# Nanobody variants against ribosomal protein bL21

The target is large ribosomal subunit protein bL21 from Bacillota.

Target sequence: MYAIIMTGGKQYRVSEGDTLRVEKLPAEVGEKVVLDKVLAVGEGADLKVGNPYVEGAKVTASVQAQDKAPKIIVFKYKPKKNYRRKQGHRQPYTQLQIEKIEIQ

Starting nanobody, numbered sequentially along the chain: QLQLVESGGGLVQAGGSMRLSCAASGSDDEYRMGWHRQAPGKQRELVAAIRRGRTYYDDSVKGRFTISRDNTKNTVYLQMNSLKVEDTAVYYCARAVVISETRELYWGQGTQVTVSS

In silico complex, binder last:
């Protein structure tokens, strides 16, 4: 069984046990989140498509990390002084583990 | 269905103790539970929270209040000791859950705690 979910304006195909990075969610590491914007649910050859969302469908996930996308190759040096640089162009993200896909 | 039912409020003298209970039907200990309070004319404020045994306390109640959870009864407790008149408020049980992109709070009906001098 898989679901097509929408979060942060992007679509993801997910199955139970998958990990994925999404736009940052307001949750702590280890906290459970519910993704209720489910566009479709598929199992084998069967597909249920929402209008726009599949009623009663939800995806439960846990937060594995709250971080920013890494730069390509960086020398990591922690500034000692109050140096302020505009280096925060890495996009925030939430890493999720998909735990359960349910249709009521 | 999520339902939050508070109990244990009432009148108590300053220096006294009181224990609030929140029965949270359909609950899962993965979700954050907490107690908020609202004094007359003030905004509702977080007092204490718990998830998987990790606790948070507002500075005004540290050392006096203890939040705990009985997972077998899906019940969250707030033990309030050394109560002060300024602890007088309606106390609300709340469950926080992140749904899609927002943190949503589900409130109980509230229980009045009145501390007399």
């Amino acid at each position: 069984m898989y679901a097509i979910i929408m979060t942060g304006g992007k679509q993801y195909r997910v199955s139970e046990g998958d990990t994925l990075r999404v736009e940052k969610l307001p949750a702590e590491v280890g906290e459970k989140v519910v993704l209720d914007k489910v566009l479709a649910v598929g199992e084998g050859a069967d597909l249920k498509v929402g209008n726009p969302y599949v009623e009663g469908a939800k995806v439960t996930a846990s937060v594995q990390a709250q971080d920013k996308a890494p730069k390509i190759i960086v020398f990591k040096y922690k500034p000692k002084k109050n140096y302020r640089r505009k280096q925060g162009h890495r996009q925030p993200y939430t890493q999720l583990q998909i735990e359960k896909i349910e249709i009521q | 269905q999520l339902q939050l039912v508070e109990s244990g409020g009432g009148l108590v003298q300053a220096g006294g103790s009181m224990r609030l209970s929140c029965a949270a039907s359909g609950s899962d200990d993965e979700y954050r539970m907490g107690w908020h309070r609202q004094a007359p004319g003030k905004q509702r404020e977080l007092v204490a929270a718990i998830r998987r045994g990790r606790t948070y306390y507002d500075d005004s109640v540290k050392g006096r209040f203890t939040i705990s959870r009985d997972n077998t009864k899906n019940t969250v407790y707030l033990q309030m000791n050394s109560l002060k008149v300024e602890d007088t408020a309606v106390y609300y049980c709340a469950r926080a859950v992140v749904i899609s992109e927002t943190r949503e709070l589900y409130w109980g009906q509230g229980t009045q705690v009145t501390v007399s001098s």

Every structure and outcome here is a computed prediction, with no measured binding behind it.

## A96S

What is the verdict on A96S, in the binder's CDR3 loop?

Result: Predicted to be beneficial. Serine adds a hydroxyl to a small side chain, but neither Ala96 nor Ser96 keeps a consistent hold on the target, so the contacts do not explain the gain. This variant becomes the parent, the design on which further mutations are made and judged.

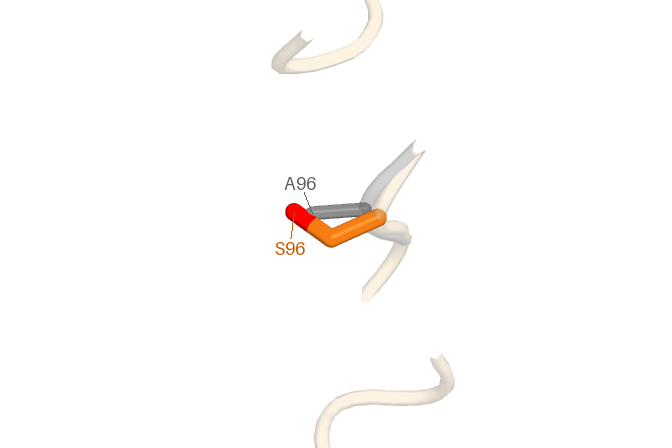
A96S, old side chain in gray and new in orange, with no target residue (blue in close-ups) near enough to draw. These views use one predicted model apiece and draw its polar contacts as dashes; the text counts only contacts that most of the models share.

## D28G and R103Q

Is D28G with R103Q a favourable change for binding the target?

Result: No, it is predicted to be unfavourable. In the parent, binder Arg103 forms a salt bridge with target Glu31 and a hydrogen bond to the backbone of target Pro26, while Asp28 in CDR1 only grazes target Lys32. The variant cannot be placed reliably. Losing the charge pair is a plausible cause, although glycine may also loosen CDR1.

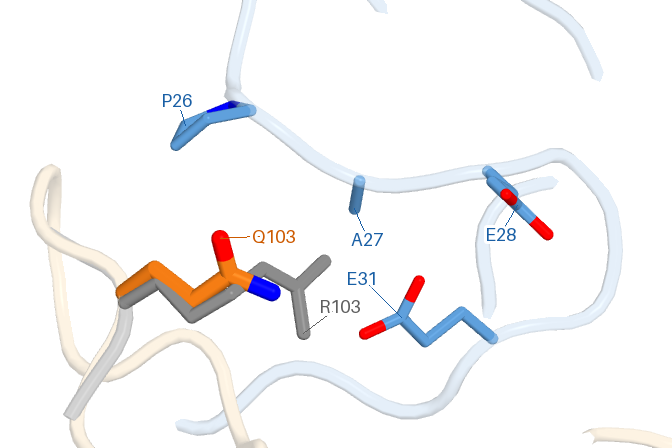
R103Q beside target Pro26, Ala27, Glu28 and Glu31.

## V98A

Can the V98A variant out-bind the parent?

Result: No, it is predicted to fall far short. Binder Val98, in CDR3, rests against target Pro26, Ala27 and Val33, and its backbone hydrogen-bonds to that of target Val34, in a strand. With alanine, no dependable binding arrangement emerges. A lone methyl probably fills too little space to support the backbone pairing.

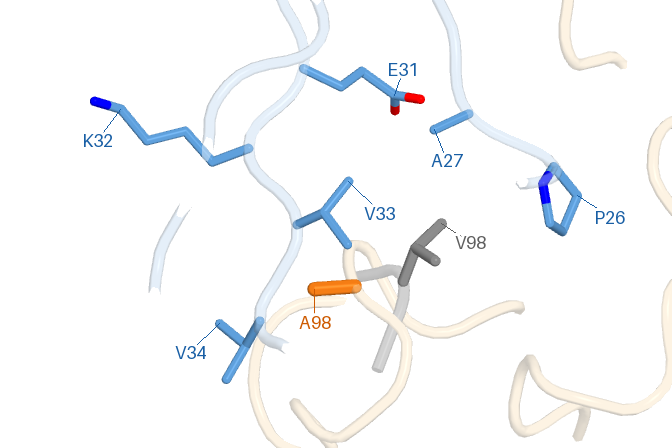
V98A among target Pro26, Ala27, Val33 and Val34.

## V97R

Would the V97R variant bind more weakly than the parent, or more strongly?

Result: More weakly, by prediction. Binder Val97 brushes target Lys32 and Val34, whereas arginine only skims target Glu31 and forms no salt bridge. A positive charge near target Lys32 may be a cost with little in return.

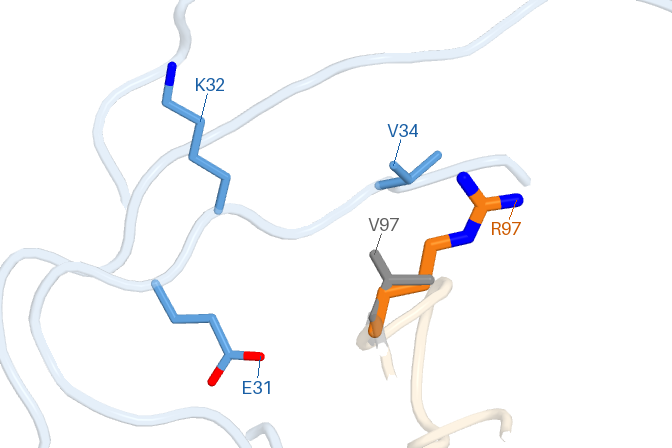
V97R near target Glu31, Lys32 and Val34.

## V98W

Does V98W strengthen or weaken the complex?

Result: It weakens the modelled complex. Binder Val98 fits against target Pro26, Ala27 and Val33, but the tryptophan variant has no convincing placement. Since alanine also loses ground, this spot appears to suit a medium-sized hydrophobic side chain.

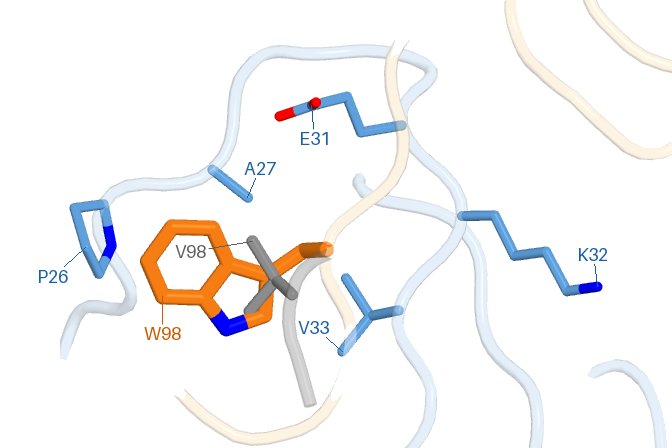
V98W beside target Pro26, Ala27 and Val33.

## E30D and E101R

What is the verdict on E30D with E101R?

Result: Neutral in the prediction, so the parent stays. Binder Asp30 lies against target Lys32, as Glu30 does. Binder Glu101 hydrogen-bonds to target Thr7 and the Gly8 backbone, while Arg101 instead leans on target Gly8, Glu23 and Leu25. Binder Ser100 also loses its bond to the target Asp36 backbone. The new packing may offset the lost bonds.

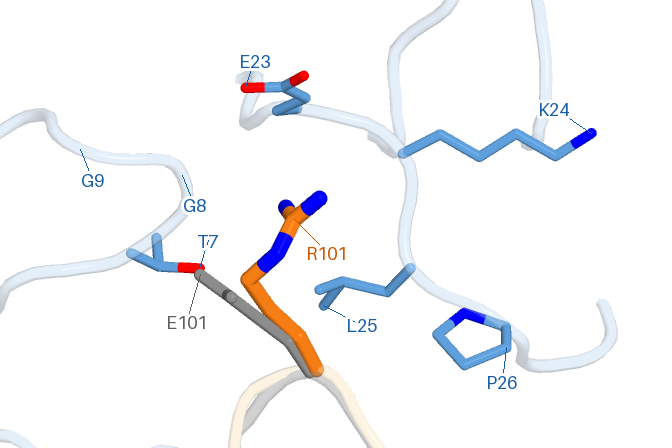
E101R with target Thr7, Gly8, Glu23 and Leu25.

## S100H and R103Q

Could you say whether S100H with R103Q favours binding?

Result: It is predicted to be neither favourable nor harmful, and is not kept. Binder His100 preserves the backbone pairing with target Val34 but trades serine's hydrogen bonds to target Asp36 for packing against Asp36 and Lys37. Binder Gln103 hydrogen-bonds to target Glu31, replacing arginine's salt bridge and its bond to target Pro26.

Elsewhere, binder Arg51 lets go of target Glu28, Val29 and Glu31, while binder Arg32 settles against both glutamates. Arg103 is thus replaceable in this setting, perhaps because other contacts compensate.

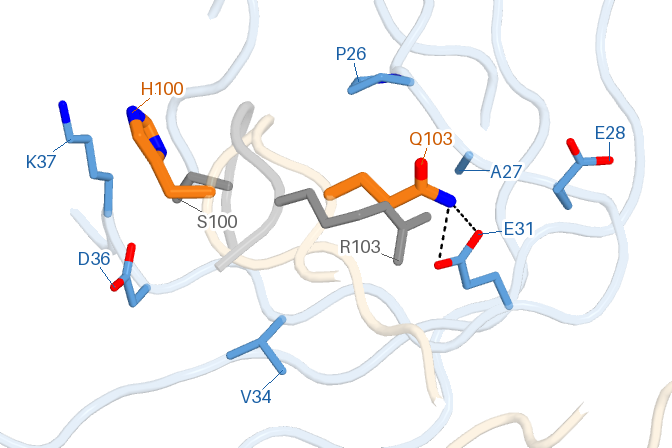
S100H and R103Q with target Pro26, Glu31, Val34, Asp36 and Lys37.

## R51S and I99W

Can the variant with R51S and I99W out-bind the parent?

Result: No, its predicted binding is much weaker. In the parent, Arg51 of CDR2 forms a salt bridge with target Glu28, bonds to the Val29 backbone and touches Glu31, while binder Ile99 sits against target Asp36. The variant's position is uncertain. Lost charge, added bulk or both could be responsible.

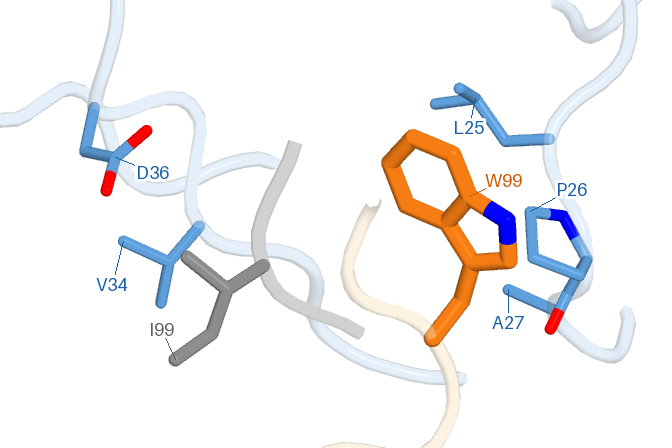
I99W, laid onto the parent's pose, with target Leu25, Pro26, Val34 and Asp36.

## I99L and E101Y

Would I99L with E101Y make binding weaker or stronger?

Result: Far weaker, the prediction says. Binder Ile99 contacts target Asp36, and binder Glu101 hydrogen-bonds to target Thr7 and Gly8. Leucine moves a branch point and tyrosine replaces a charge with a ring, but without a trustworthy model of the complex, neither can be singled out.

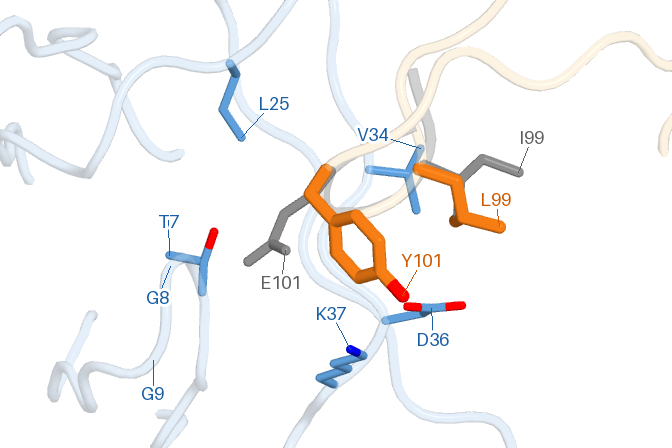
I99L and E101Y near target Thr7, Gly8, Val34 and Asp36.

## E30R and R103T

Do E30R and R103T together strengthen or weaken the complex?

Result: They are expected to weaken it. The parent sets binder Glu30 against target Lys32 and binder Arg103 against target Glu31 and Pro26; the variant finds no clear seat. Arginine may repel the lysine, and threonine cannot form the salt bridge, so either mutation could contribute.

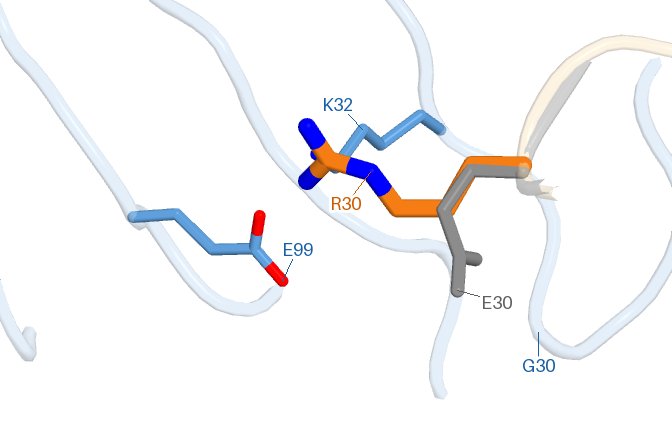
E30R, laid onto the parent's pose, with target Gly30, Lys32 and Glu99.

## R54Y and S100G

What is the verdict on R54Y with S100G?

Result: Beneficial, as computed, and this variant becomes the parent. Binder Gly100 keeps the backbone bond to target Val34 while giving up serine's bonds to target Asp36. In CDR2, Arg54 only just reaches target Val29, and Tyr54 has no persistent contact here.

Binder Arg32 gains a bond to the target Val29 backbone and packing against Gly30 and Glu31. Meanwhile, binder Arg51 loses its links to target Glu28 and Val29, and binder Glu30 leaves target Lys32. The gain may come from this rearrangement, which cannot be credited to either mutation alone.

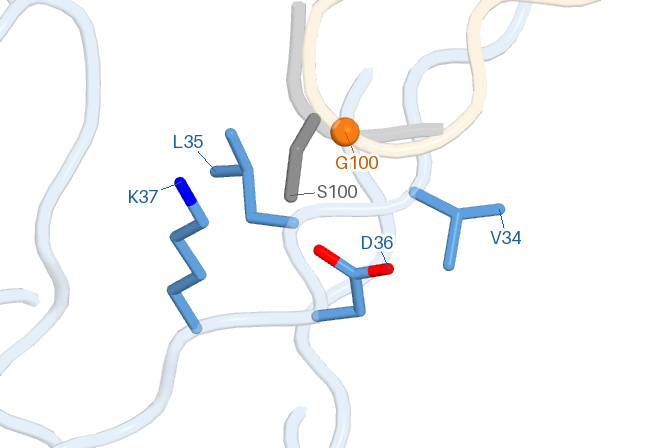
S100G beside target Val34, Leu35, Asp36 and Lys37.

## S96R and R103N

Is S96R with R103N a favourable change?

Result: No, it is predicted to be strongly unfavourable. In this parent, binder Ser96 hydrogen-bonds to target Glu31, and binder Arg103 forms salt bridges with target Glu28 and Glu31. The variant yields no reliable complex. An arginine at 96 may crowd the site instead of replacing the one lost at 103.

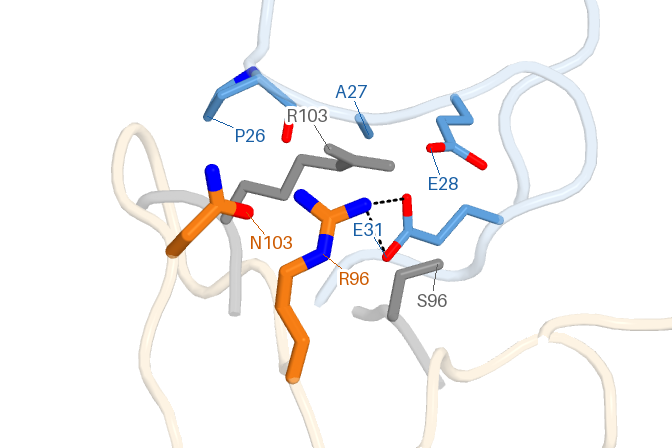
S96R and R103N with target Pro26, Ala27, Glu28 and Glu31.

## V98E

Can the V98E variant out-bind the parent?

Result: No, its computed binding falls far short. Binder Val98 nestles against target Ala27 and Val33 and pairs with the backbone of target Lys32 and Val34. With glutamate, the docking is unresolved. Burying a charge on this nonpolar patch is probably costly, which agrees with valine also outperforming alanine and tryptophan.

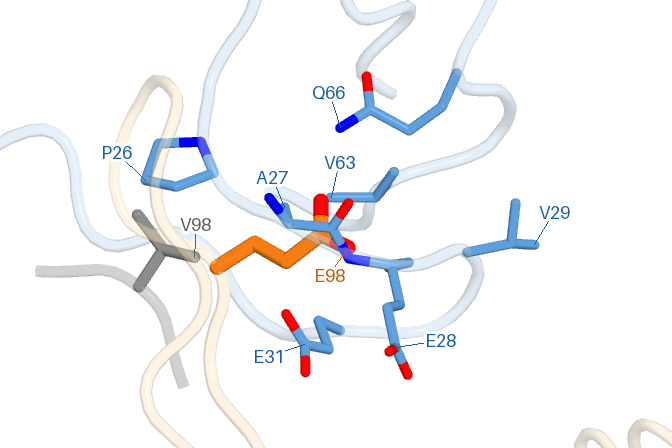
V98E, laid onto the parent's pose, with target Pro26, Ala27, Glu28 and Glu31.

## V97Y and L105R

Would the variant with V97Y and L105R bind more weakly or more strongly?

Result: More strongly, by prediction, and it becomes the parent. Binder Leu105 has no lasting target contact, whereas Arg105 forms a salt bridge with target Glu28. Binder Tyr97 lies against target Lys32, as valine does. Binder Tyr31 gains contact with that lysine, and binder Ile99 with target Val34, while binder Ser96 and Arg103 lose packing against target Glu31. The extra charge pair and aromatic packing along the lysine could both help.

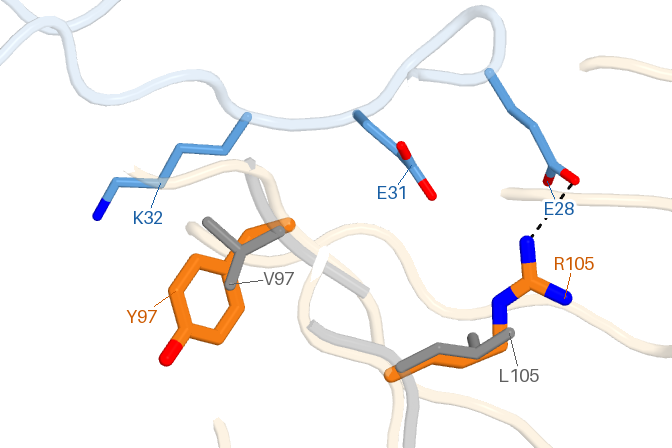
V97Y and L105R with target Glu28, Glu31 and Lys32.

## E101D and R103N

Does E101D with R103N strengthen or weaken the complex?

Result: It greatly weakens the predicted complex. Binder Asp101 merely grazes target Pro26, lacking glutamate's bonds to target Thr7 and Gly8 and its contact with Leu25. Binder Asn103 hydrogen-bonds to target Glu31 and the Pro26 backbone, but arginine's salt bridges to Glu28 and Glu31 are gone. A new bridge from binder Arg105 to target Glu31 apparently cannot compensate.

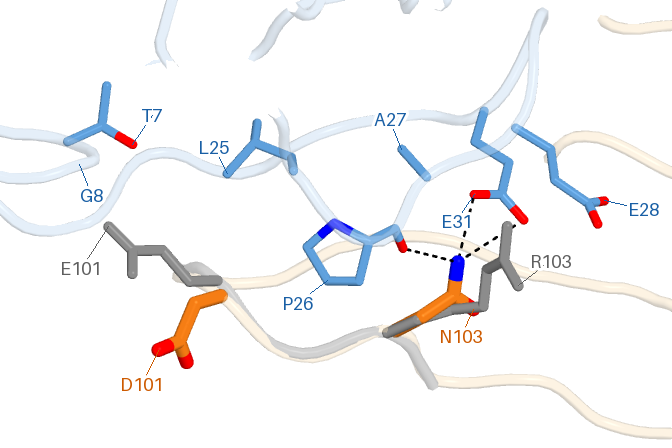
E101D and R103N with target Thr7, Gly8, Pro26, Glu28 and Glu31.

## E101D

What is the verdict on E101D alone?

Result: Predicted to be neutral, so the parent keeps Glu101. The shorter aspartate loses the hydrogen bonds to target Thr7 and Gly8 and only skims target Leu25 and Pro26. Those bonds therefore seem dispensable, which points to R103N as the main cause of the previous variant's large loss, at least alongside E101D.

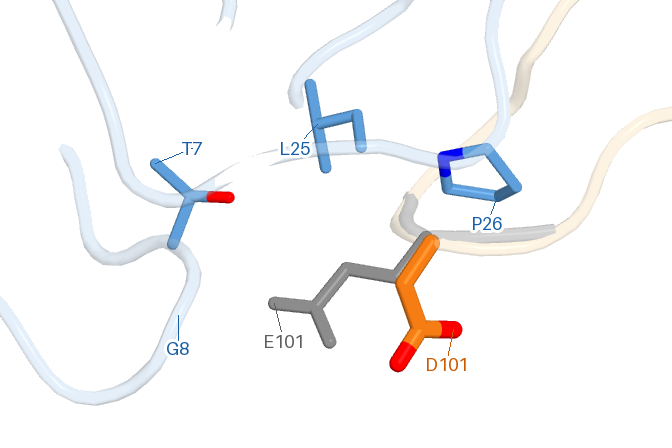
E101D near target Thr7, Gly8, Leu25 and Pro26.

## G100P

Could you say whether G100P is favourable for binding?

Result: No, it is modelled as highly unfavourable. Serine, histidine and glycine at binder position 100 all pair with the backbone of target Val34, whereas the proline variant has no well-defined placement. Proline lacks an amide hydrogen and restricts the backbone, so it probably disrupts that pairing.

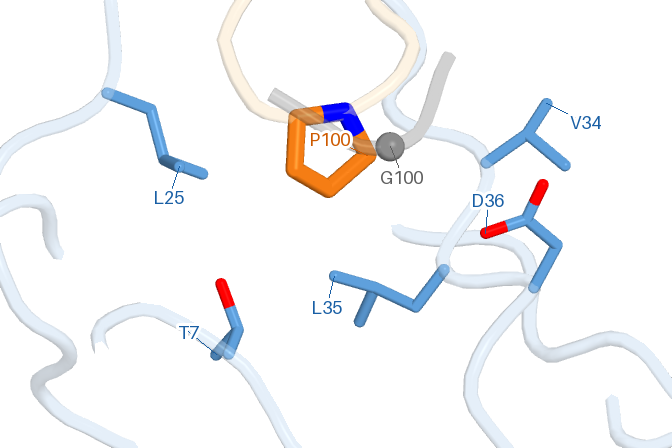
G100P beside target Val34, Leu35 and Asp36.

## R103F and R105H

Can the variant with R103F and R105H out-bind the parent?

Result: No, it is expected to bind far more weakly. Both binder arginines form salt bridges with target Glu28, and Arg103 also pairs with target Glu31. No credible bound structure emerges for the variant. Phenylalanine and the mostly uncharged histidine are likely poor partners for this acidic patch.

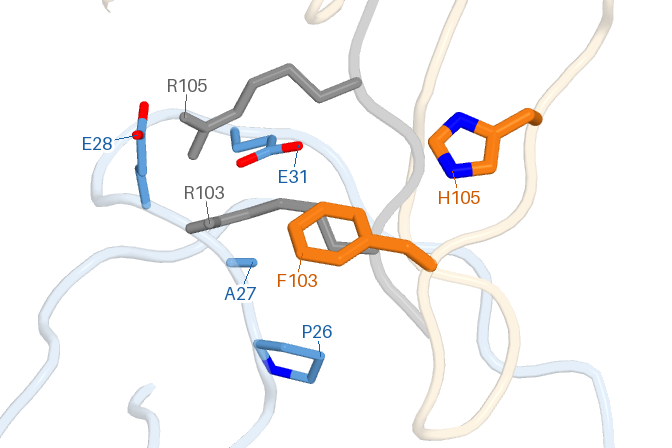
R103F and R105H with target Pro26, Ala27, Glu28 and Glu31.

## E30N and Y54R

Would E30N with Y54R make binding weaker or stronger?

Result: Much weaker, as predicted here. Binder Glu30 sits near the like-charged target Glu99; Asn30 removes that repulsion but only brushes target Gly30, Glu31 and Lys32. Binder Tyr54 covers target Val29 and Gly30 in this parent, while Arg54 holds no stable contact.

Binder Arg32 also loses contacts with target Glu28, Val29 and Gly30, although binder Arg51 regains target Glu28 and Glu31, and binder Val98 regains target Pro26. A looser hold around target Val29 may explain the loss, but the mutations are not separated.

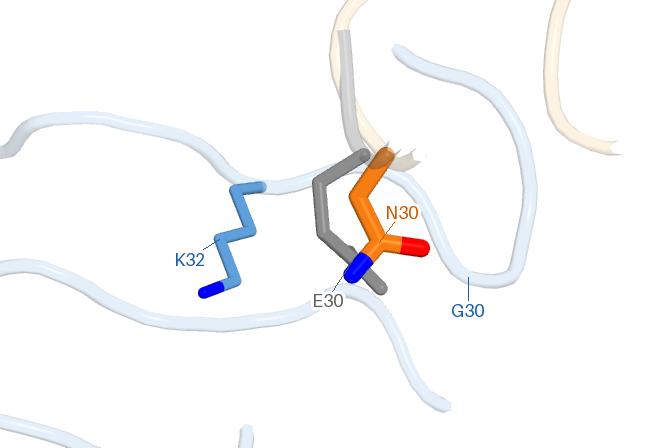
E30N, with the parent laid onto the new pose, near target Gly30 and Lys32.

## The design with R54Y, A96S, V97Y, S100G and L105R

The best design overall carries these five mutations. Its predicted binding is far better than that of the starting nanobody, with moderate confidence in the modelled interface.

Final sequence: QLQLVESGGGLVQAGGSMRLSCAASGSDDEYRMGWHRQAPGKQRELVAAIRRGYTYYDDSVKGRFTISRDNTKNTVYLQMNSLKVEDTAVYYCARSYVIGETRERYWGQGTQVTVSS

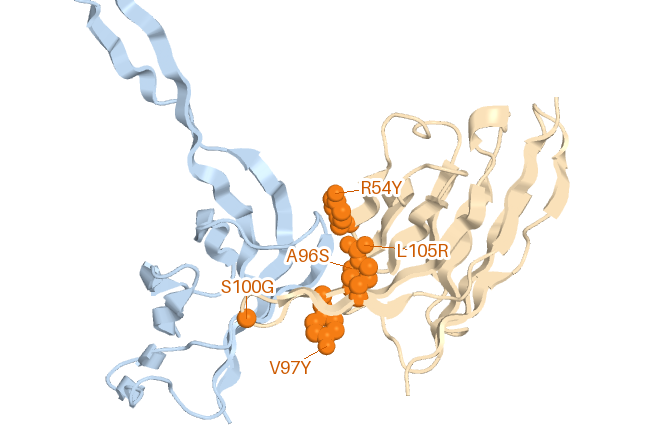
The whole final complex, target in pale blue and binder in pale orange, with side chains that differ from the start as orange spheres.

## What does this target want from a binder?

The predictions favour a CDR3 that pairs backbone to backbone with the target strand at Lys32 and Val34. Binder position 98 does best with valine against target Ala27 and Val33; alanine, tryptophan and glutamate all do worse. Binder position 100 accepts glycine, serine or histidine in the settings tried, but proline is to be avoided.

They also favour positive charge facing target Glu28 and Glu31, supplied by binder Arg32, Arg103 and Arg105, with the small, polar Ser96 alongside. Variants replacing Arg103 lose ground except for the tie with S100H, though each carries a second mutation. In the final model, binder Arg51 and Arg52 pair with target Glu99.

Binder Tyr54 over target Val29 and Gly30, and binder Tyr97 along target Lys32, both belong to favoured pairs, although neither is tested alone. Binder position 101 appears more forgiving, tolerating aspartate and, with E30D, arginine. The predictions argue against arginine at binder position 97, and suggest caution in replacing binder Ile99, since both paired variants that change it fare far worse.